Client: The target is an Fe/B12 periplasmic-binding domain-containing protein from Chryseobacterium, possibly just one domain of it.

Target sequence: MALKAKEKPMVLANEMYGDVWYLPGGKTSTANFISDANADYILKNNTEEKAVTMSFEEVFAKSGTVQYWINVGNHTSRKEMLSMNPFYRKLNVFNKGKIYVITGKERGQANDFFESGVVRSDLVLKDYIKIFHPELLPGYQLTYMKELK

Starting minibinder: SERAREYARLERELEAVDRRHAEVKARAIAVAQGGPLEGAPYREIKALLQERQRLAERRVDILERMIALLQ

Co-folded model of the target and the binder:
């Protein structure tokens, strides 16, 4: 058995909207907060300050070690999420990782949740710290996100 | 023997890393719970999380070296 450090967890964001996945670019607020929470966003080295587009296949190719899937639309269950896009079953993170939805009524509209509305950035950072390093905020309840079971 | 002395040296270093890790974790919990993560607390929590990661990586390196001495 290899001895492994607890590494920066690998993170996927957002989801498919139609045939295209709109992801935060590497210079966006979302990417910065993931990095600030000591996690490893799959597009951390991307240079865009806005959303980038990727196909499912492009995301799949980068997704093999992803542990956390965040900023997903407000689905009711993993079963419901899968019914909306059956290809999600192919992602390792769907089967073995943790999924966090943005609470609210609008699914698929928040390509970069921080840039679309009035939110408290310090609470977004706390949410990410709780998600990626739960032992650092044992009594904290998530403000903007909820784990999808 | 030389291997036994090196193993003991690595054990002491591992203990020091584990002590520092506990200190960093305790401080990170205090900062994260102490109020809004903006300004100085924001800068501090970022640094503490980075230090925690460095200590975890150092710990693995030490353990791998200790295991190699047993082979």
């Amino acid at each position: 058995m290899a001895l492994k450090a607890k590494e920066k967890p690998m993170v996927l964001a957002n989801e498919m909207y139609g045939d295209v996945w709109y992801l935060p670019g590497g210079k966006t607020s979302t990417a910065n907060f993931i990095s600030d929470a000591n996690a490893d966003y799959i597009l951390k080295n991307n240079t865009e300050e806005k959303a980038v587009t990727m196909s499912f296949e492009e995301v799949f190719a980068k997704s093999g070690t992803v542990q956390y899937w965040i900023n997903v639309g407000n689905h009711t269950s993993r079963k419901e999420m899968l019914s909306m896009n059956p290809f999600y079953r192919k992602l390792n993170v769907f089967n073995k990782g943790k999924i966090y939805v943005i609470t609210g009524k609008e699914r698929g509209q928040a390509n970069d949740f921080f840039e679309s509305g009035v939110v408290r950035s310090d609470l977004v950072l706390k949410d990410y710290i709780k998600i990626f390093h739960p032992e650092l905020l044992p009594g904290y309840q998530l403000t903007y996100m909820k784990e999808l079971k | 023997s030389e291997r036994a002395r090196e193993y003991a040296r690595l054990e002491r270093e591992l203990e020091a890393v584990d002590r520092r890790h506990a200190e960093v974790k305790a401080r990170a919990i205090a900062v994260a719970q102490g109020g809004p993560l903006e300004g100085a607390p924001y800068r501090e929590i970022k640094a503490l999380l980075q230090e925690r990661q460095r200590l975890a990586e150092r710990r693995v390196d030490i353990l791998e070296r200790m295991i190699a001495l047993l082979q």

Consultant: Every structure and outcome here is a prediction, and none rests on a binding measurement.

Client: The first step is I29V, in the binder's first helix, where isoleucine rests against target L136. What happens?

Consultant: The swap is predicted to be neutral. Valine still reaches target L136, so the extra carbon seems dispensable. The starting design remains the parent sequence.

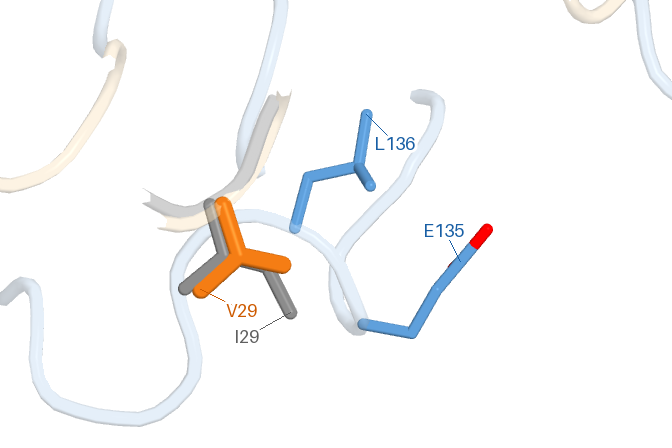
I29V near target E135 and L136, with the old side chain gray, the new one orange and target residues blue. Each close-up shows one of several predicted models, with close polar atoms joined by dashes; the text counts only contacts that most of the models share.

Client: What about A32S with I45V? Binder A32 touches target L137 and makes a backbone hydrogen bond to K126. Binder I45, in the second helix, grazes target L125 and I129.

Consultant: Predicted affinity decreases sharply, and no reliable bound arrangement emerges. Adding a hydroxyl and trimming a side chain could each weaken this greasy contact. Neither swap is kept.

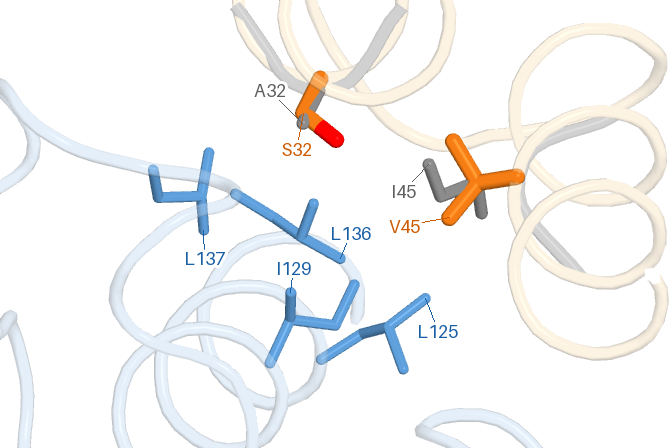
A32S and I45V beside target L125, I129, L136 and L137.

Client: And L49R with A56V, both in the second helix? The leucine lies against target A37, N38 and I129, while the alanine brushes target A5.

Consultant: This is expected to be a much weaker binder, with no dependable placement. Burying a charge near target I129 may be costly, though the valine could contribute. The parent sequence stands.

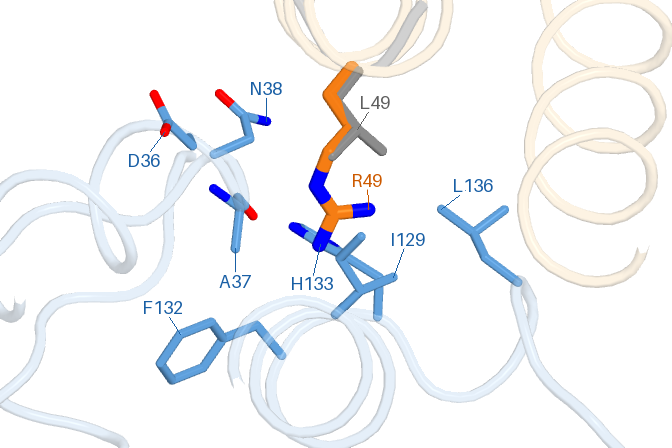
L49R laid onto the earlier design's pose, among target D36, A37, N38, I129, F132, H133 and L136.

Client: How do I29E and E64P fare? Binder I29 meets target L136, and binder E64, late in the second helix, skims target L3.

Consultant: The modelled interface deteriorates, so both are dropped. The glutamate touches target P138 instead, and the proline has no lasting contact. Losing a nonpolar partner for target L136 or distorting the helix with proline could explain it.

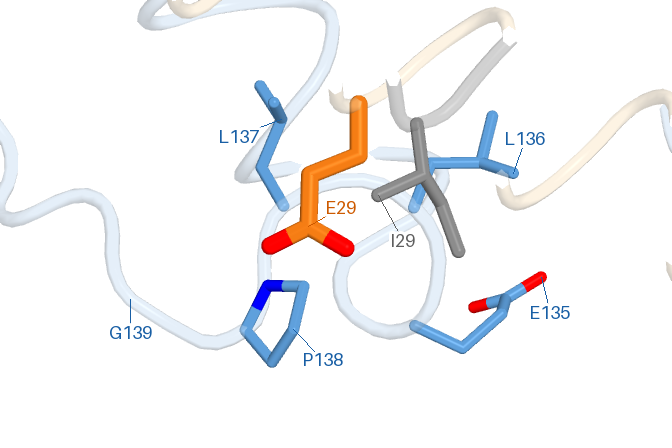
I29E near target E135, L136, L137, P138 and G139.

Client: Next come A28E in the first helix and I67V near the binder's end. The old residues only graze target L136 and L3, respectively.

Consultant: The pair is predicted to be deleterious and is discarded. The glutamate leans on target L136, while the valine makes no consistent contact. Binder R52 loses its salt bridge to target E135, perhaps disturbed by the added acid.

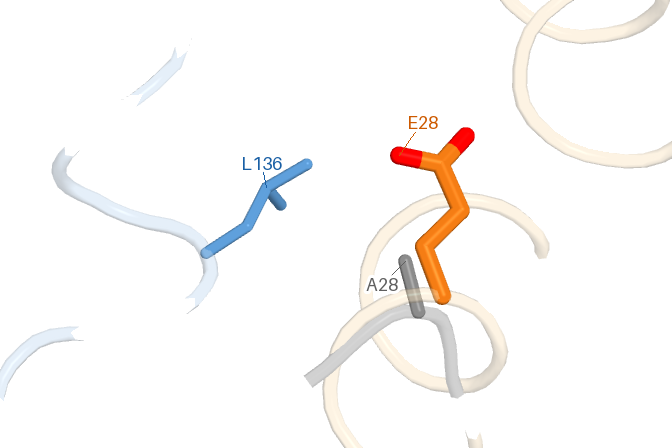
A28E next to target L136.

Client: What of L37Y with V60L? Binder L37, in the loop between the helices, sits against target L125 and K126. Binder V60, in the second helix, touches target A5.

Consultant: Predicted affinity decreases steeply, and the binder's position becomes uncertain. Both side chains grow, so either might fit poorly. The parent sequence is unchanged.

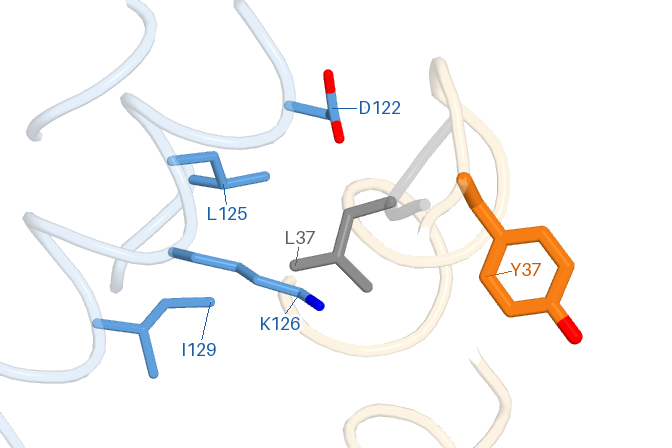
L37Y laid onto the earlier design's pose, beside target D122, L125, K126 and I129.

Client: Suppose L37Y, at that same contact with target L125 and K126, comes with A56L, where alanine brushes target A5.

Consultant: That is expected to be a weaker binder, and it is set aside. Tyrosine keeps both partners and adds target D122, while the new leucine finds no regular partner. The ring can evidently be accommodated, but may suit the site less well than leucine.

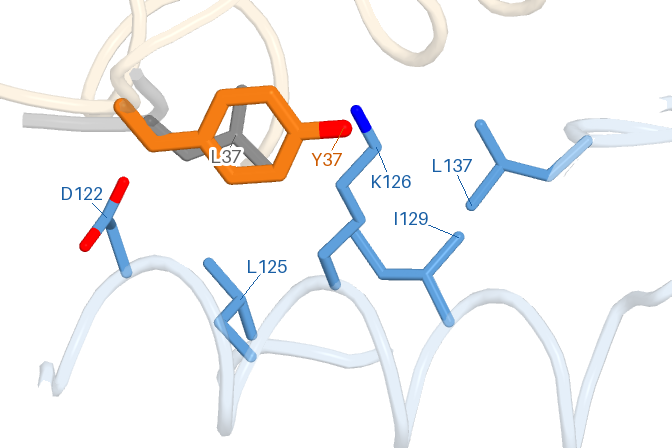
L37Y with target D122, L125, K126, I129 and L137.

Client: How about I45A and K46G? Binder I45 lightly contacts target L125 and I129, and its neighbour K46 forms a salt bridge with target D36.

Consultant: The modelled interface deteriorates severely, leaving no trustworthy complex, and neither is retained. Together they remove nonpolar bulk and a charge pair, and glycine tends to loosen helices. Any of these could matter.

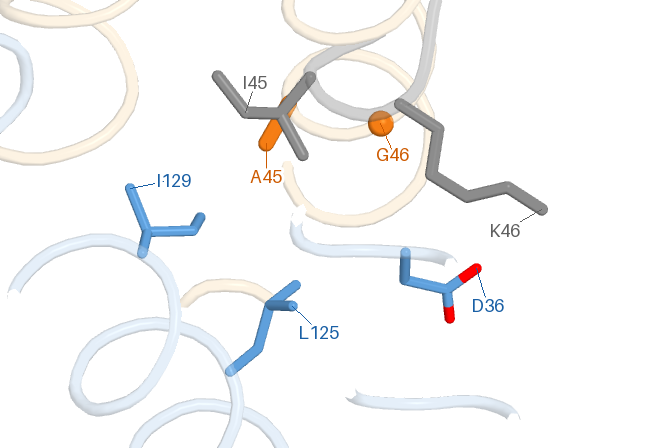
K46G and I45A facing target D36, L125 and I129.

Client: And I45F with L49N? The isoleucine skims target L125 and I129, and the leucine covers target A37, N38 and I129.

Consultant: They are predicted to be strongly deleterious, with no settled binding mode, so the parent sequence stays. The ring may crowd the site. Asparagine, like arginine earlier, also puts a polar group where leucine probably shields target I129.

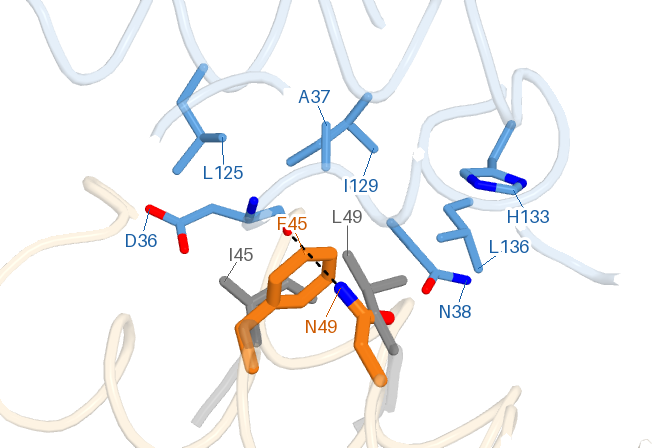
L49N and I45F near target D36, A37, N38, L125, I129, H133 and L136.

Client: What does R52K do? This second-helix arginine forms a salt bridge with target E135 and touches L136.

Consultant: Predicted affinity increases, and this becomes the parent sequence. Lysine gives up the contact with target L136 but keeps the bridge to E135 and adds one to E7. Its compact charged tip probably fits better between those acids. Binder V60 and L63 lose their contacts with target A5 and L3, apparently at tolerable cost.

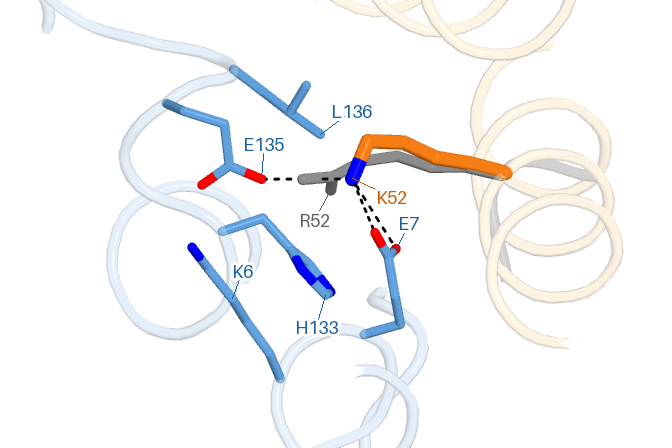
R52K among target K6, E7, H133, E135 and L136.

Client: Now E38D with Y42K. Binder E38, in the loop, lies near the like-charged target D122. Binder Y42, in the second helix, hydrogen bonds to target D36 and rests against it and L125.

Consultant: The modelled interface improves, and both swaps carry forward. The lysine forms a salt bridge with target D36 and still touches L125, while the aspartate remains near target D122. The new charge pair is a plausible cause, though the swaps are not separated.

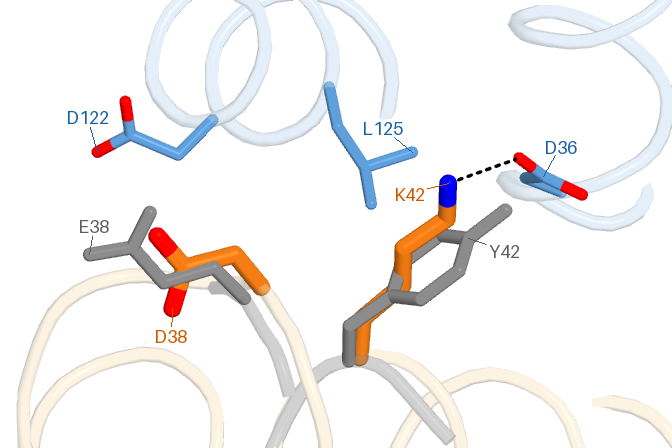
Y42K and E38D beside target D36, D122 and L125.

Client: What about L37V alone, where the loop leucine meets target L125 and K126?

Consultant: It is expected to be a far weaker binder and is not adopted. Valine touches the same residues, so the contacts don't explain the drop. Given the tyrosine variants too, this spot may need leucine's particular shape.

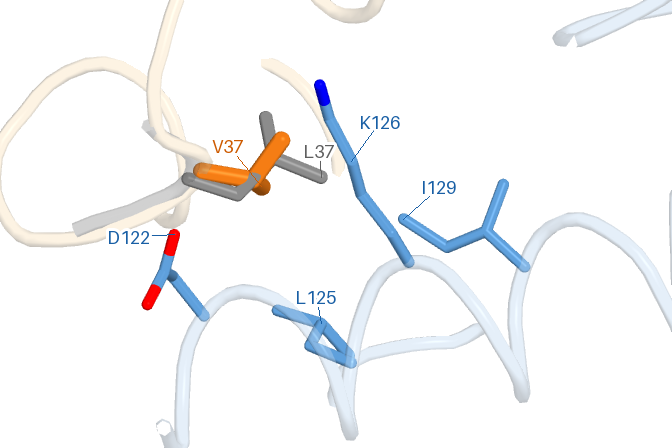
L37V near target D122, L125, K126 and I129.

Client: How do A32L and I67A turn out? In the parent sequence, A32 touches target L137, and I67 has no persistent contact.

Consultant: The pair is predicted to be beneficial and joins the parent sequence. The leucine reaches target I129, L136 and L137, and its backbone hydrogen bond to K126 returns, having lapsed with E38D and Y42K. The new alanine stays off the target. Filling this hydrophobic patch is the likelier explanation, although I67A cannot be excluded.

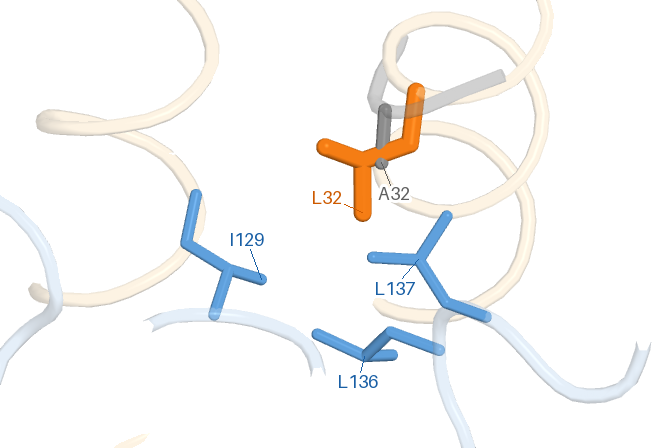
A32L against target I129, L136 and L137.

Client: Then L32R with I45V? Binder L32 has those contacts with target K126, I129, L136 and L137, and binder I45 now rests on target I129.

Consultant: Predicted affinity decreases greatly, no credible complex forms, and both are rejected. Arginine would bring charge into a greasy patch near target K126. However, I45V also appears in the earlier large decline with A32S, so it could be responsible.

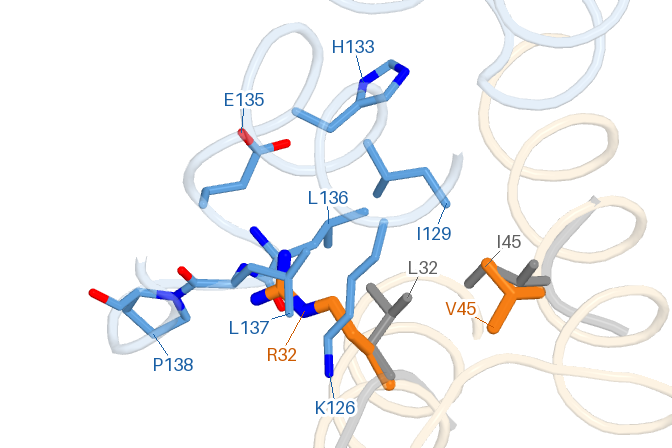
L32R and I45V laid onto the earlier design's pose, with target K126, I129, H133, E135, L136, L137 and P138.

Client: And L32I alone, replacing the leucine that spans target I129, L136 and L137 and bonds through its backbone to K126?

Consultant: The modelled interface deteriorates, so leucine stays. Isoleucine keeps target L136 and L137 but loses I129 and the hydrogen bond, and binder K52 loses its bridge to target E7. Branching closer to the backbone probably limits its reach and shifts the fit.

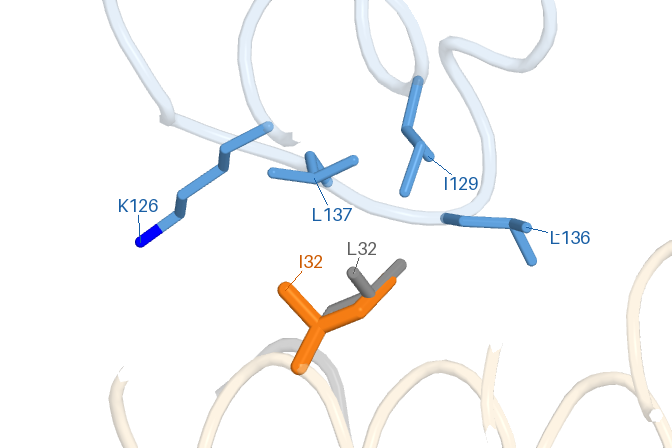
L32I beside target K126, I129, L136 and L137.

Client: What of L32F with L37M? Binder L32 occupies that same patch, and binder L37 lies against target L125 and K126.

Consultant: This is expected to be a much weaker binder, and neither swap is kept. Phenylalanine touches the same residues but lacks the backbone hydrogen bond, and methionine trades target K126 for D122. Binder I45 also loses target I129. The ring may wedge the surfaces apart, or methionine may seat the loop poorly.

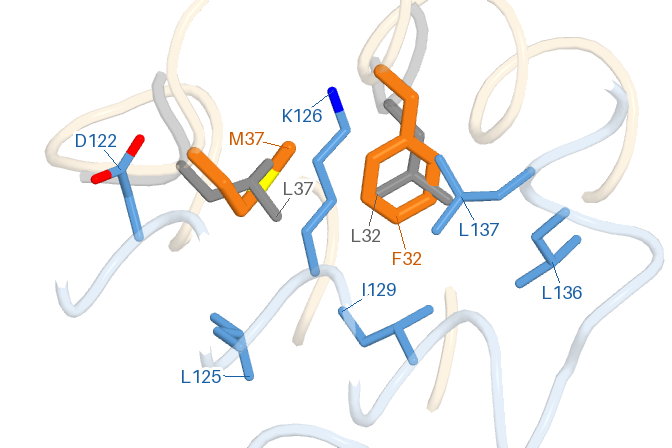
L32F and L37M with target D122, L125, K126, I129, L136 and L137.

Client: How does K25R fare? This first-helix lysine leans on target E135.

Consultant: Predicted affinity is essentially unchanged, and the parent sequence keeps lysine. Arginine leaves target E135 and only brushes L136, suggesting that the original contact is not crucial.

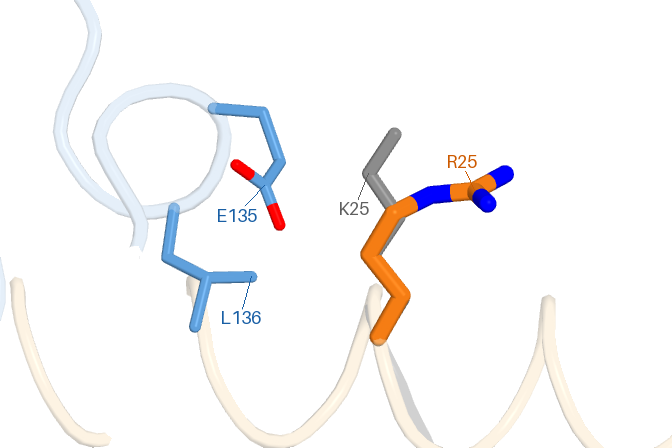
K25R near target E135 and L136.

Client: What about I45L with Q53L? Binder I45 contacts target I129. Binder Q53, also in the second helix, touches target E7 and K8 and hydrogen bonds to N38.

Consultant: The combination is predicted to be highly deleterious and is dropped. Binder L45 only grazes target I129, and binder L53 keeps just target K8. Looser packing and the lost hydrogen bond may both contribute.

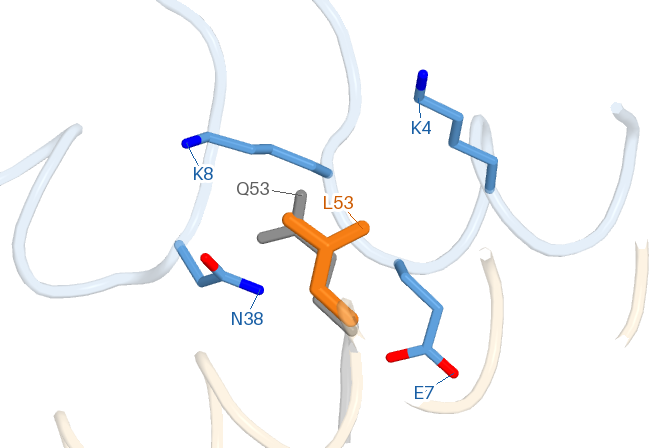
Q53L among target K4, E7, K8 and N38.

Client: Which design comes out best overall?

Consultant: The one carrying A32L, E38D, Y42K, R52K and I67A. It is expected to be a much stronger binder than the start, and its interface is modelled with confidence.

Final sequence: SERAREYARLERELEAVDRRHAEVKARAIAVLQGGPLDGAPKREIKALLQEKQRLAERRVDILERMAALLQ

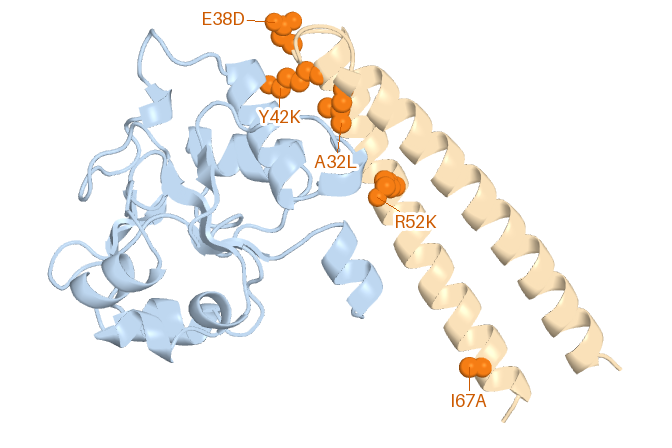
The whole final complex, with the target pale blue, the binder pale orange and side chains that differ from the start as orange spheres.

Client: So what does this target want from a binder?

Consultant: The predictions favor a closely fitted hydrophobic centre with positive charges around it. Binder L32 covers target I129, L136 and L137, binder L37 meets target L125 and K126, and binder I45 and L49 close around target I129. Shape matters, since isoleucine at binder position 32 or valine at 37 is enough to lower predicted affinity. The case for I45 and L49 is less direct, because their replacements always come with another swap.

At the rim, the predictions favor lysine at binder positions 42 and 46, facing target D36, and at 52, between target E7 and E135. Binder Q53 supplies a hydrogen bond to target N38. Of these, only the lysine at 52 is supported by a single swap. There is some freedom in the first helix, where position 25 accepts arginine and 29 accepts valine.

What they disfavor, mostly on the evidence of paired swaps, is polar or aromatic replacements in the hydrophobic centre, acids beside target L136, and glycine or proline within the second helix.